Interviewer: The target is a Clan AA aspartic protease from Cyanobacteriota, possibly just one domain: MMQGYVNKNCEATILVVVRHNAKLKSINAVIDTGFTGFLSLPNDIITELGLPWSYRDRGTLGDGSEVLFDIYDAVAIWDGKSQEIEVNSAETDPLIGMSMLRGYRLQVDTIEGGLVVITDLSHLVVNQPKAV

The starting design is an 80-residue minibinder: QTVELNEEDLKALDELIERARQGKLTDEFDIDAIPSPNKAFLLMIYEQLLGGGQVPLSADRTIEEVVEAIEERRRRRRRQ

Backbone model:
Amino acid sequence: MMQGYVNKNCEATILVVVRHNAKLKSINAVIDTGFTGFLSLPNDIITELGLPWSYRDRGTLGDGSEVLFDIYDAVAIWDGKSQEIEVNSAETDPLIGMSMLRGYRLQVDTIEGGLVVITDLSHLVVNQPKAV
Amino acid sequence: QTVELNEEDLKALDELIERARQGKLTDEFDIDAIPSPNKAFLLMIYEQLLGGGQVPLSADRTIEEVVEAIEERRRRRRRQ
């Protein structure tokens, strides 16, 4: 189980530790369920950690224009586990996406200082009541 | 704040993670045996792994401030 808090801007936040080789950084990230990746980081953090570039992907915007975005490799310490993740380069506050939340229940008390609780769903499978 | 861990720090970190994964991490772990200038950062991770992560990191807090709050909590528990 992991715990975070809703900040003064009504954003659900959670801690993740990002690692590459011997370099680590504690990241207070905003949870964004509209982001399907693992983690996005601004370029200065990517450079500071020395995250290796992995590949560049291409997306098409609604106006038909193409956008290139860079993907980096990292290790996350998340829920007491080390796991390899992809990091998207984006010039925003750090974001945690749905790929990082896969297999977890997210609970958010949407008020300033409210709890953010992330619970492993693997403990709920055997005796889970039917949907009501 | 980015931290660069030496070989002993990495071993300590990997031990903390492994004990947590096995459900064997306790508040009786000898945190004073962690040999590092990065002890403050490793203590922060240890507290999170214990499930004591009720001290949130924010943009306005240093790792040192978080670790001091965690150590004060442990000192109170030992005295009781």
């Amino acid at each position: 189980m992991m715990q975070g808090y809703v900040n003064k801007n009504c954003e659900a936040t959670i801690l993740v530790v990002v690692r590459h080789n011997a370099k680590l950084k504690s990241i207070n990230a905003v949870i964004d369920t509209g982001f399907t990746g693992f983690l996005s980081l601004p370029n200065d953090i990517i450079t500071e950690l020395g995250l290796p570039w992995s590949y560049r992907d291409r997306g098409t915007l609604g106006d038909g224009s193409e956008v290139l975005f860079d993907i980096y490799d990292a290790v996350a310490i998340w829920d007491g586990k080390s796991q390899e993740i992809e990091v998207n380069s984006a010039e925003t506050d750090p974001l945690i996406g749905m790929s990082m939340l896969r297999g977890y229940r997210l609970q958010v008390d949407t008020i300033e200082g409210g709890l953010v609780v992330i619970t492993d769903l693997s403990h709920l499978v055997v005796n889970q009541p039917k949907a009501v | 704040q980015t931290v660069e861990l030496n070989e002993e720090d990495l071993k300590a970190l990997d031990e903390l993670i492994e004990r947590a994964r096995q459900g064997k991490l306790t508040d009786e772990f000898d945190i004073d045996a962690i040999p590092s200038p990065n002890k403050a950062f490793l203590l922060m991770i240890y507290e999170q792994l214990l499930g004591g992560g009720q001290v949130p990191l924010s943009a306005d807090r240093t790792i040192e401030e978080v670790v001091e709050a965690i150590e004060e909590r442990r000192r109170r528990r030992r005295r009781q």

How does it sit on the target?

Designer: It has no reliable placement. All the structures and outcomes here are computed predictions, untested by experiment.

Interviewer: Each round is compared with the parent, the best design so far. Is the Q1N variant a stronger binder?

Designer: No, it is predicted to be equivalent. Shortening the amide side chain at the binder's tip leaves the placement unresolved, and the parent stays.

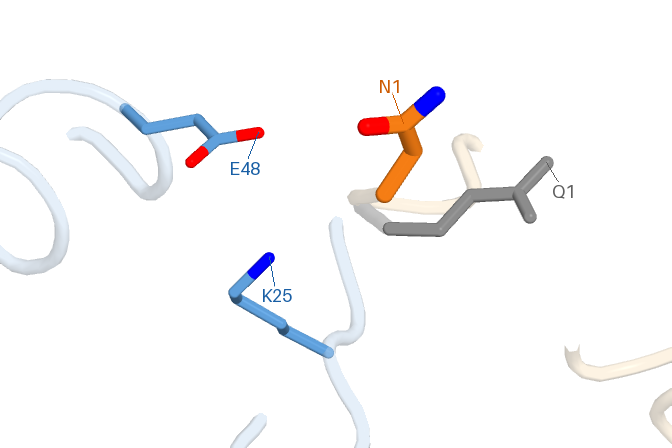
Q1N near target K25 and E48, with the old side chain gray, the new one orange and target residues blue. Here and below, any dashes link polar atoms that lie close in one sampled model; a bond that most other predictions lack is treated as absent in the text.

Interviewer: What is the expected outcome of Q48W?

Designer: Likely improved binding. The binder now settles into place, with this helix 2 tryptophan against target strand residues L15, V16, V17 and I77. Its broad ring probably covers that hydrophobic patch better than polar glutamine can. W48 is carried forward.

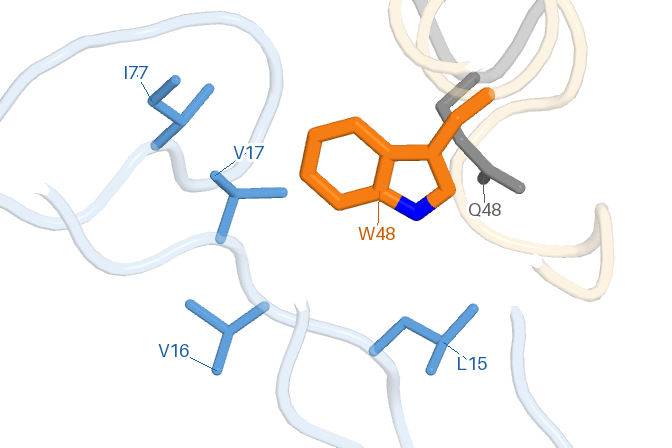
Q48W with target L15, V16, V17 and I77.

Interviewer: How does I45A bind compared with the parent?

Designer: More weakly, by prediction. I45 in helix 2 rests on target V17, whereas alanine makes no lasting contact. Binder I17, A20 and L57 also lose contacts, so isoleucine's bulk may help seat the wider interface. I45 stays.

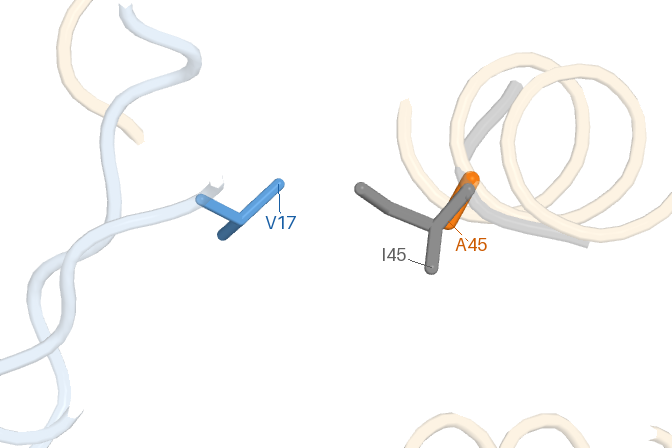
I45A with target V17.

Interviewer: Does it bind better with L13F and Q54P?

Designer: No, it is predicted to be worse. In helix 1, phenylalanine meets target L24 and I77 just as leucine does. The loop proline gives up a hydrogen bond and packing with target Q3 and only grazes target L15. Binder I17, A20 and I45 lose contacts too. Neither replacement can be blamed alone, and the parent stands.

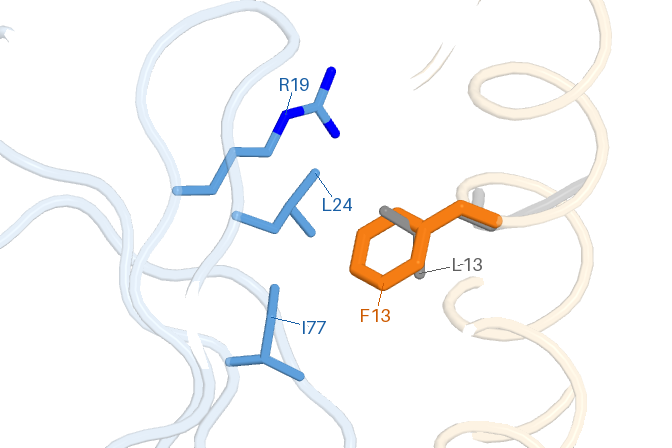
L13F with target R19, L24 and I77.

Interviewer: Is the variant with I17N, W48L and Q54E stronger?

Designer: No, weaker in the prediction. Binder N17 trades packing on target I77 and K81 for a hydrogen bond to S82. L48 keeps target V17 and I77 and adds a backbone hydrogen bond with G80, but loses L15 and V16. E54 lets go of target Q3. The binder shifts, gaining some contacts and losing others, and the exchange apparently falls short. None is kept.

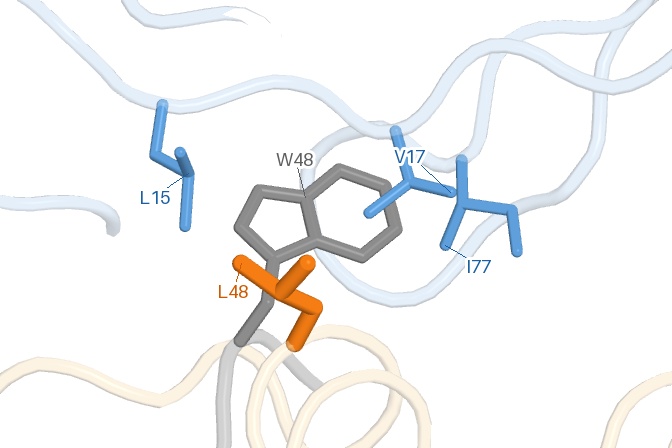
W48L with target L15, V17 and I77, the old binder laid onto the new pose.

Interviewer: What should we expect from L13F, A20S and R21E?

Designer: Likely improved binding. Along helix 1, F13 reaches target R19 as well as L24 and I77. S20 turns simple packing on target G80 into a hydrogen bond to its backbone. Where arginine only brushes the surface, E21 lies against target K81 and hydrogen-bonds to the S82 backbone, although binder I17 loses K81. The added polar contacts may help, but the credit is shared, and all three carry forward.

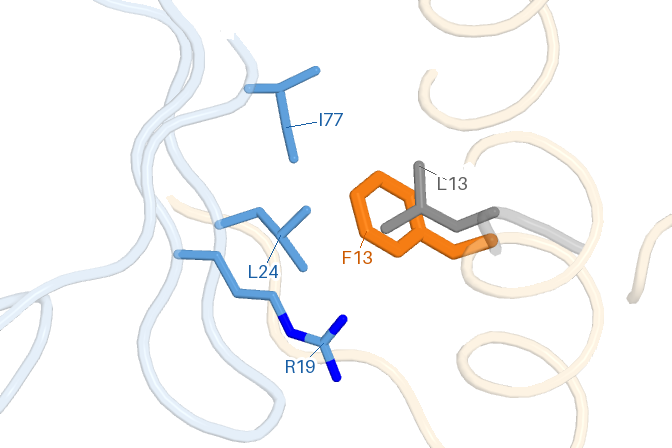
L13F with target R19, L24 and I77.

Interviewer: Describe how T2I binds relative to the parent.

Designer: It is expected to bind about the same. Threonine in the opening loop hydrogen-bonds to target E48, while isoleucine nestles among target K23, K25, E48 and L49. Broader packing may just offset the lost bond. The parent is unchanged.

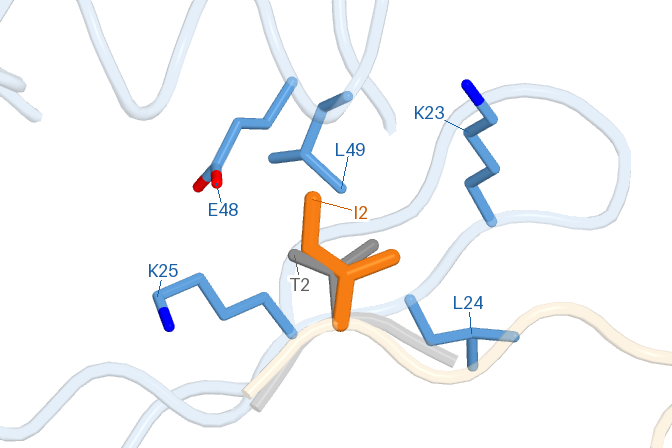
T2I with target K23, L24, K25, E48 and L49.

Interviewer: Is binding better with T2V, Q54P and A69V?

Designer: Yes, predicted binding is better. V2 exchanges the hydrogen bond for packing against target K23, K25, E48 and L49. P54 keeps contact with target Q3 and adds Y5, while binder G52 gains a backbone hydrogen bond with Q3. V69 in helix 3, like alanine, has no stable contact. All three are kept, with no single cause isolated. Q54P also belongs to an earlier losing pair, so its context may matter.

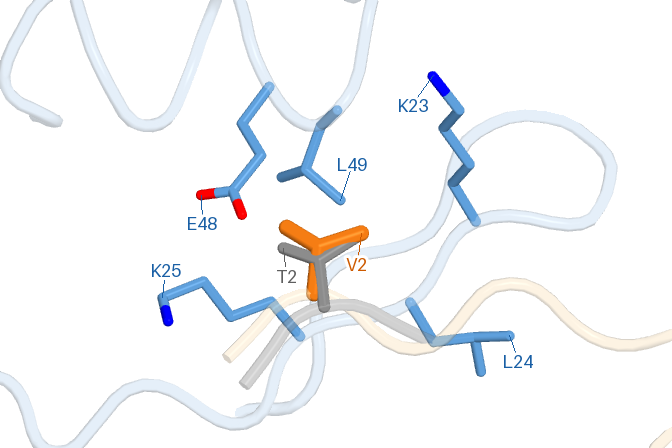
T2V with target K23, L24, K25, E48 and L49.

Interviewer: Is V2D a stronger binder?

Designer: No, it is modelled as weaker. Aspartate puts a negative charge beside target E48, probably causing repulsion, and loses packing on target K23, K25 and L49. Binder Q1 gains a backbone hydrogen bond with target S26, but F13 loses target R19. Valine stays.

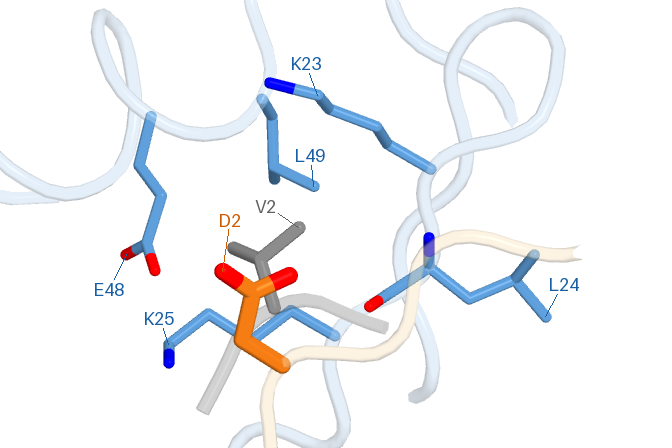
V2D with target K23, L24, K25, E48 and L49.

Interviewer: What is the outlook for V2T, E21R and W48Q?

Designer: Likely severely impaired binding. Each restores a starting residue. T2 regains its bond to target E48 but packs less widely, R21 loses target K81 and S82, and Q48 merely skims target L15. Binder G52 and L57 lose contacts as well. Thinning three parts of the interface together may explain the size of the drop. The parent remains.

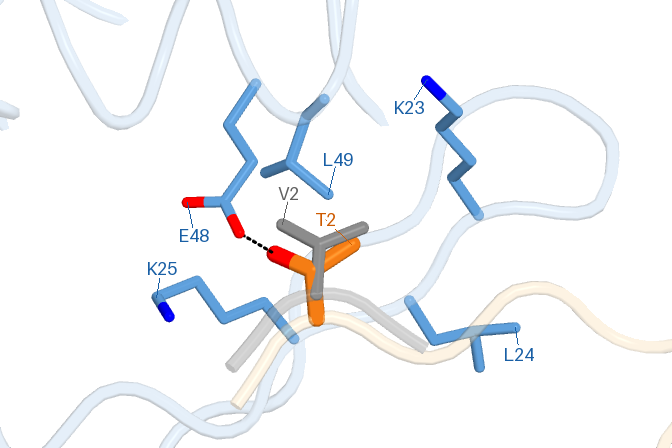
V2T with target K23, L24, K25, E48 and L49.

Interviewer: How does the variant with F13E, L49I and P54L compare?

Designer: It is predicted to bind far more weakly, with no dependable placement. In the parent, F13 covers target R19, L24 and I77, binder L49 meets target G80, and P54 meets target Q3 and Y5. A charge against L24 and I77 is plausibly costly, but the other replacements could contribute. All are dropped.

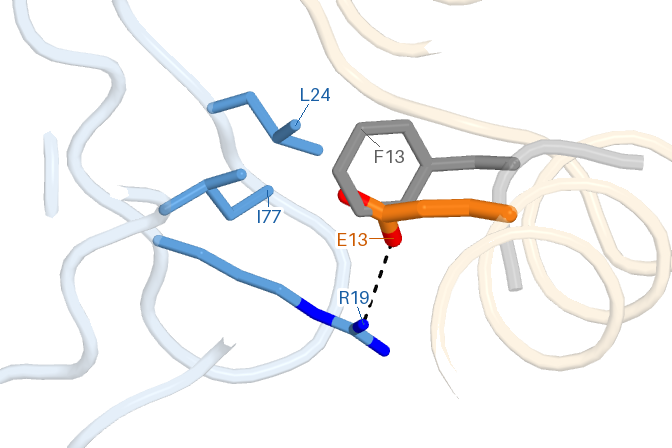
F13E with target R19, L24 and I77.

Interviewer: Does K11A make it bind better?

Designer: No, about the same is predicted. Neither side chain at this helix 1 position steadily touches the target, which probably explains it. K11 stays.

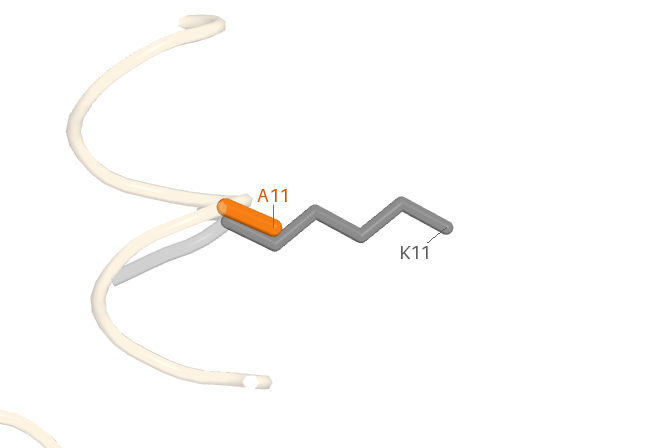
K11A, with no target residue close enough to be drawn.

Interviewer: Do V3I, L10W and F13E give a stronger binder?

Designer: No, a far weaker one by prediction, without a settled pose. The parent's V3 pairs its backbone with target L24, L10 rests on target A22, and F13 covers target R19, L24 and I77. Glutamate is again a suspect, though a bulky tryptophan might also crowd the interface. None carries forward.

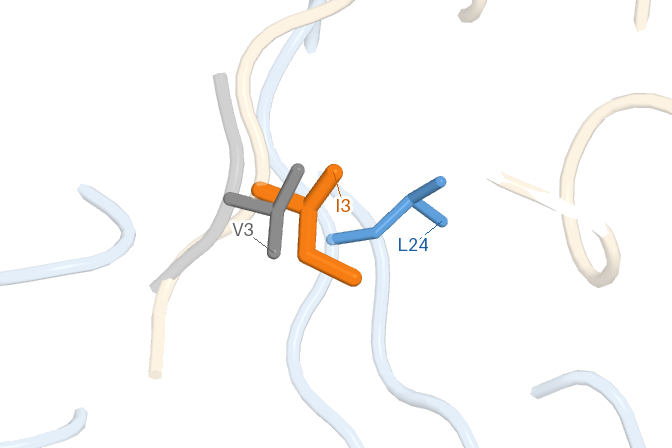
V3I with target L24.

Interviewer: What is expected of F13A, L49F and P54Y?

Designer: Likely greatly impaired binding, and the placement becomes uncertain. Alanine removes the ring facing target L24 and I77, while larger rings arrive where the parent meets target G80, Q3 and Y5. Either lost packing or crowding could be responsible. The parent is retained.

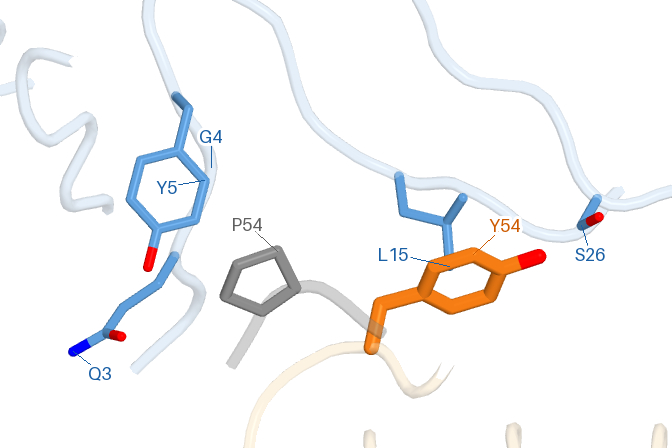
P54Y with target Q3, G4, Y5, L15 and S26, the variant laid onto the parent's pose.

Interviewer: How does L5Y bind compared with the parent?

Designer: Far more weakly, according to the prediction. Both residues in this loop make a backbone hydrogen bond with target A22 and lean on target L24, so the contacts don't explain the loss. Leucine stays.

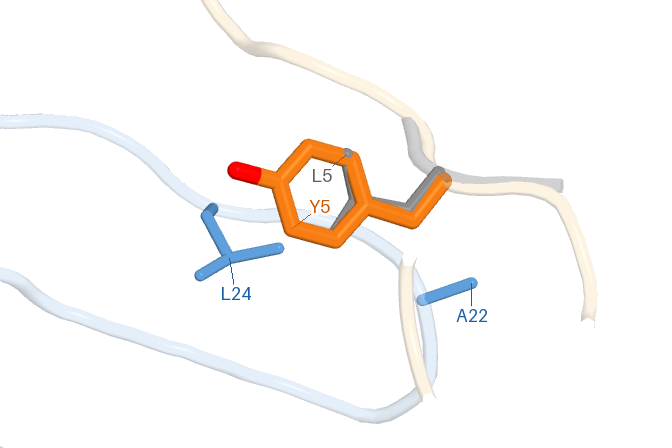
L5Y with target A22 and L24.

Interviewer: Does it bind better with D9E and L57T?

Designer: Yes, better as modelled. Position 9 in helix 1 has no lasting contact either way. In the loop, leucine's packing on target S26 gives way to threonine's light touch on L15 and S26. Binder V55 gains target L15, while P54 loses target Q3. The loop may settle more favorably, but neither replacement is isolated. Both are kept.

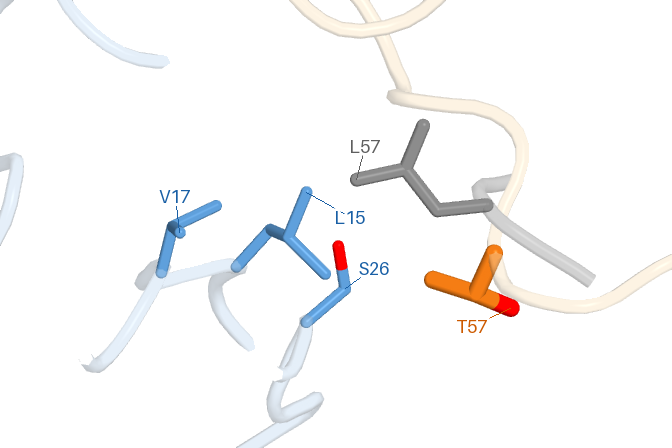
L57T with target L15, V17 and S26.

Interviewer: Which design is best overall?

Designer: The one carrying T2V, D9E, L13F, A20S, R21E, Q48W, Q54P, L57T and A69V: QVVELNEEELKAFDELIERSEQGKLTDEFDIDAIPSPNKAFLLMIYEWLLGGGPVPTSADRTIEEVVEVIEERRRRRRRQ

It is predicted to bind far better than the start, with a confidently modelled interface.

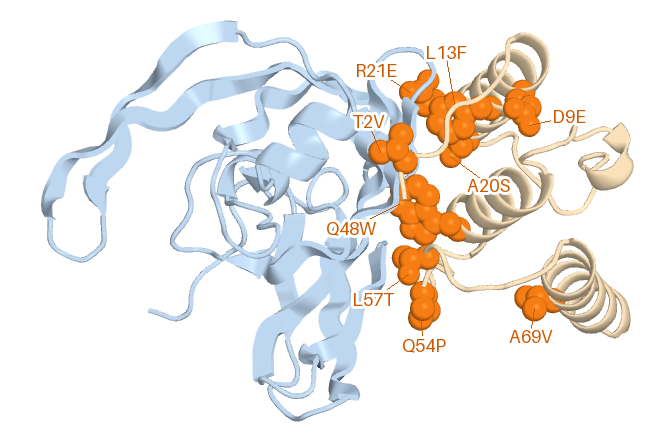
The final complex, with the target pale blue, the binder pale orange and side chains that differ from the start as orange spheres.

Interviewer: What does this target want from a binder?

Designer: The predictions favor hydrophobic cover for its strands: tryptophan at binder position 48 over target L15, V17 and I77, with F13 and I17 also meeting I77. Single replacements give the clearest support for W48, for isoleucine over alanine at 45 and for leucine over tyrosine at 5.

Around that core, the favored design pairs the backbones of binder V3, L5 and G52 with target L24, A22 and Q3. Polar S20 and E21 hydrogen-bond to the target backbone at G80 and S82, and binder D14 forms a salt bridge with target R19, though none of these bonds is assessed alone. Binder position 2 suits an uncharged, branched side chain.

The predictions argue against a negative charge beside target E48, and against combinations that strip the ring from binder position 48 or make position 13 charged or tiny.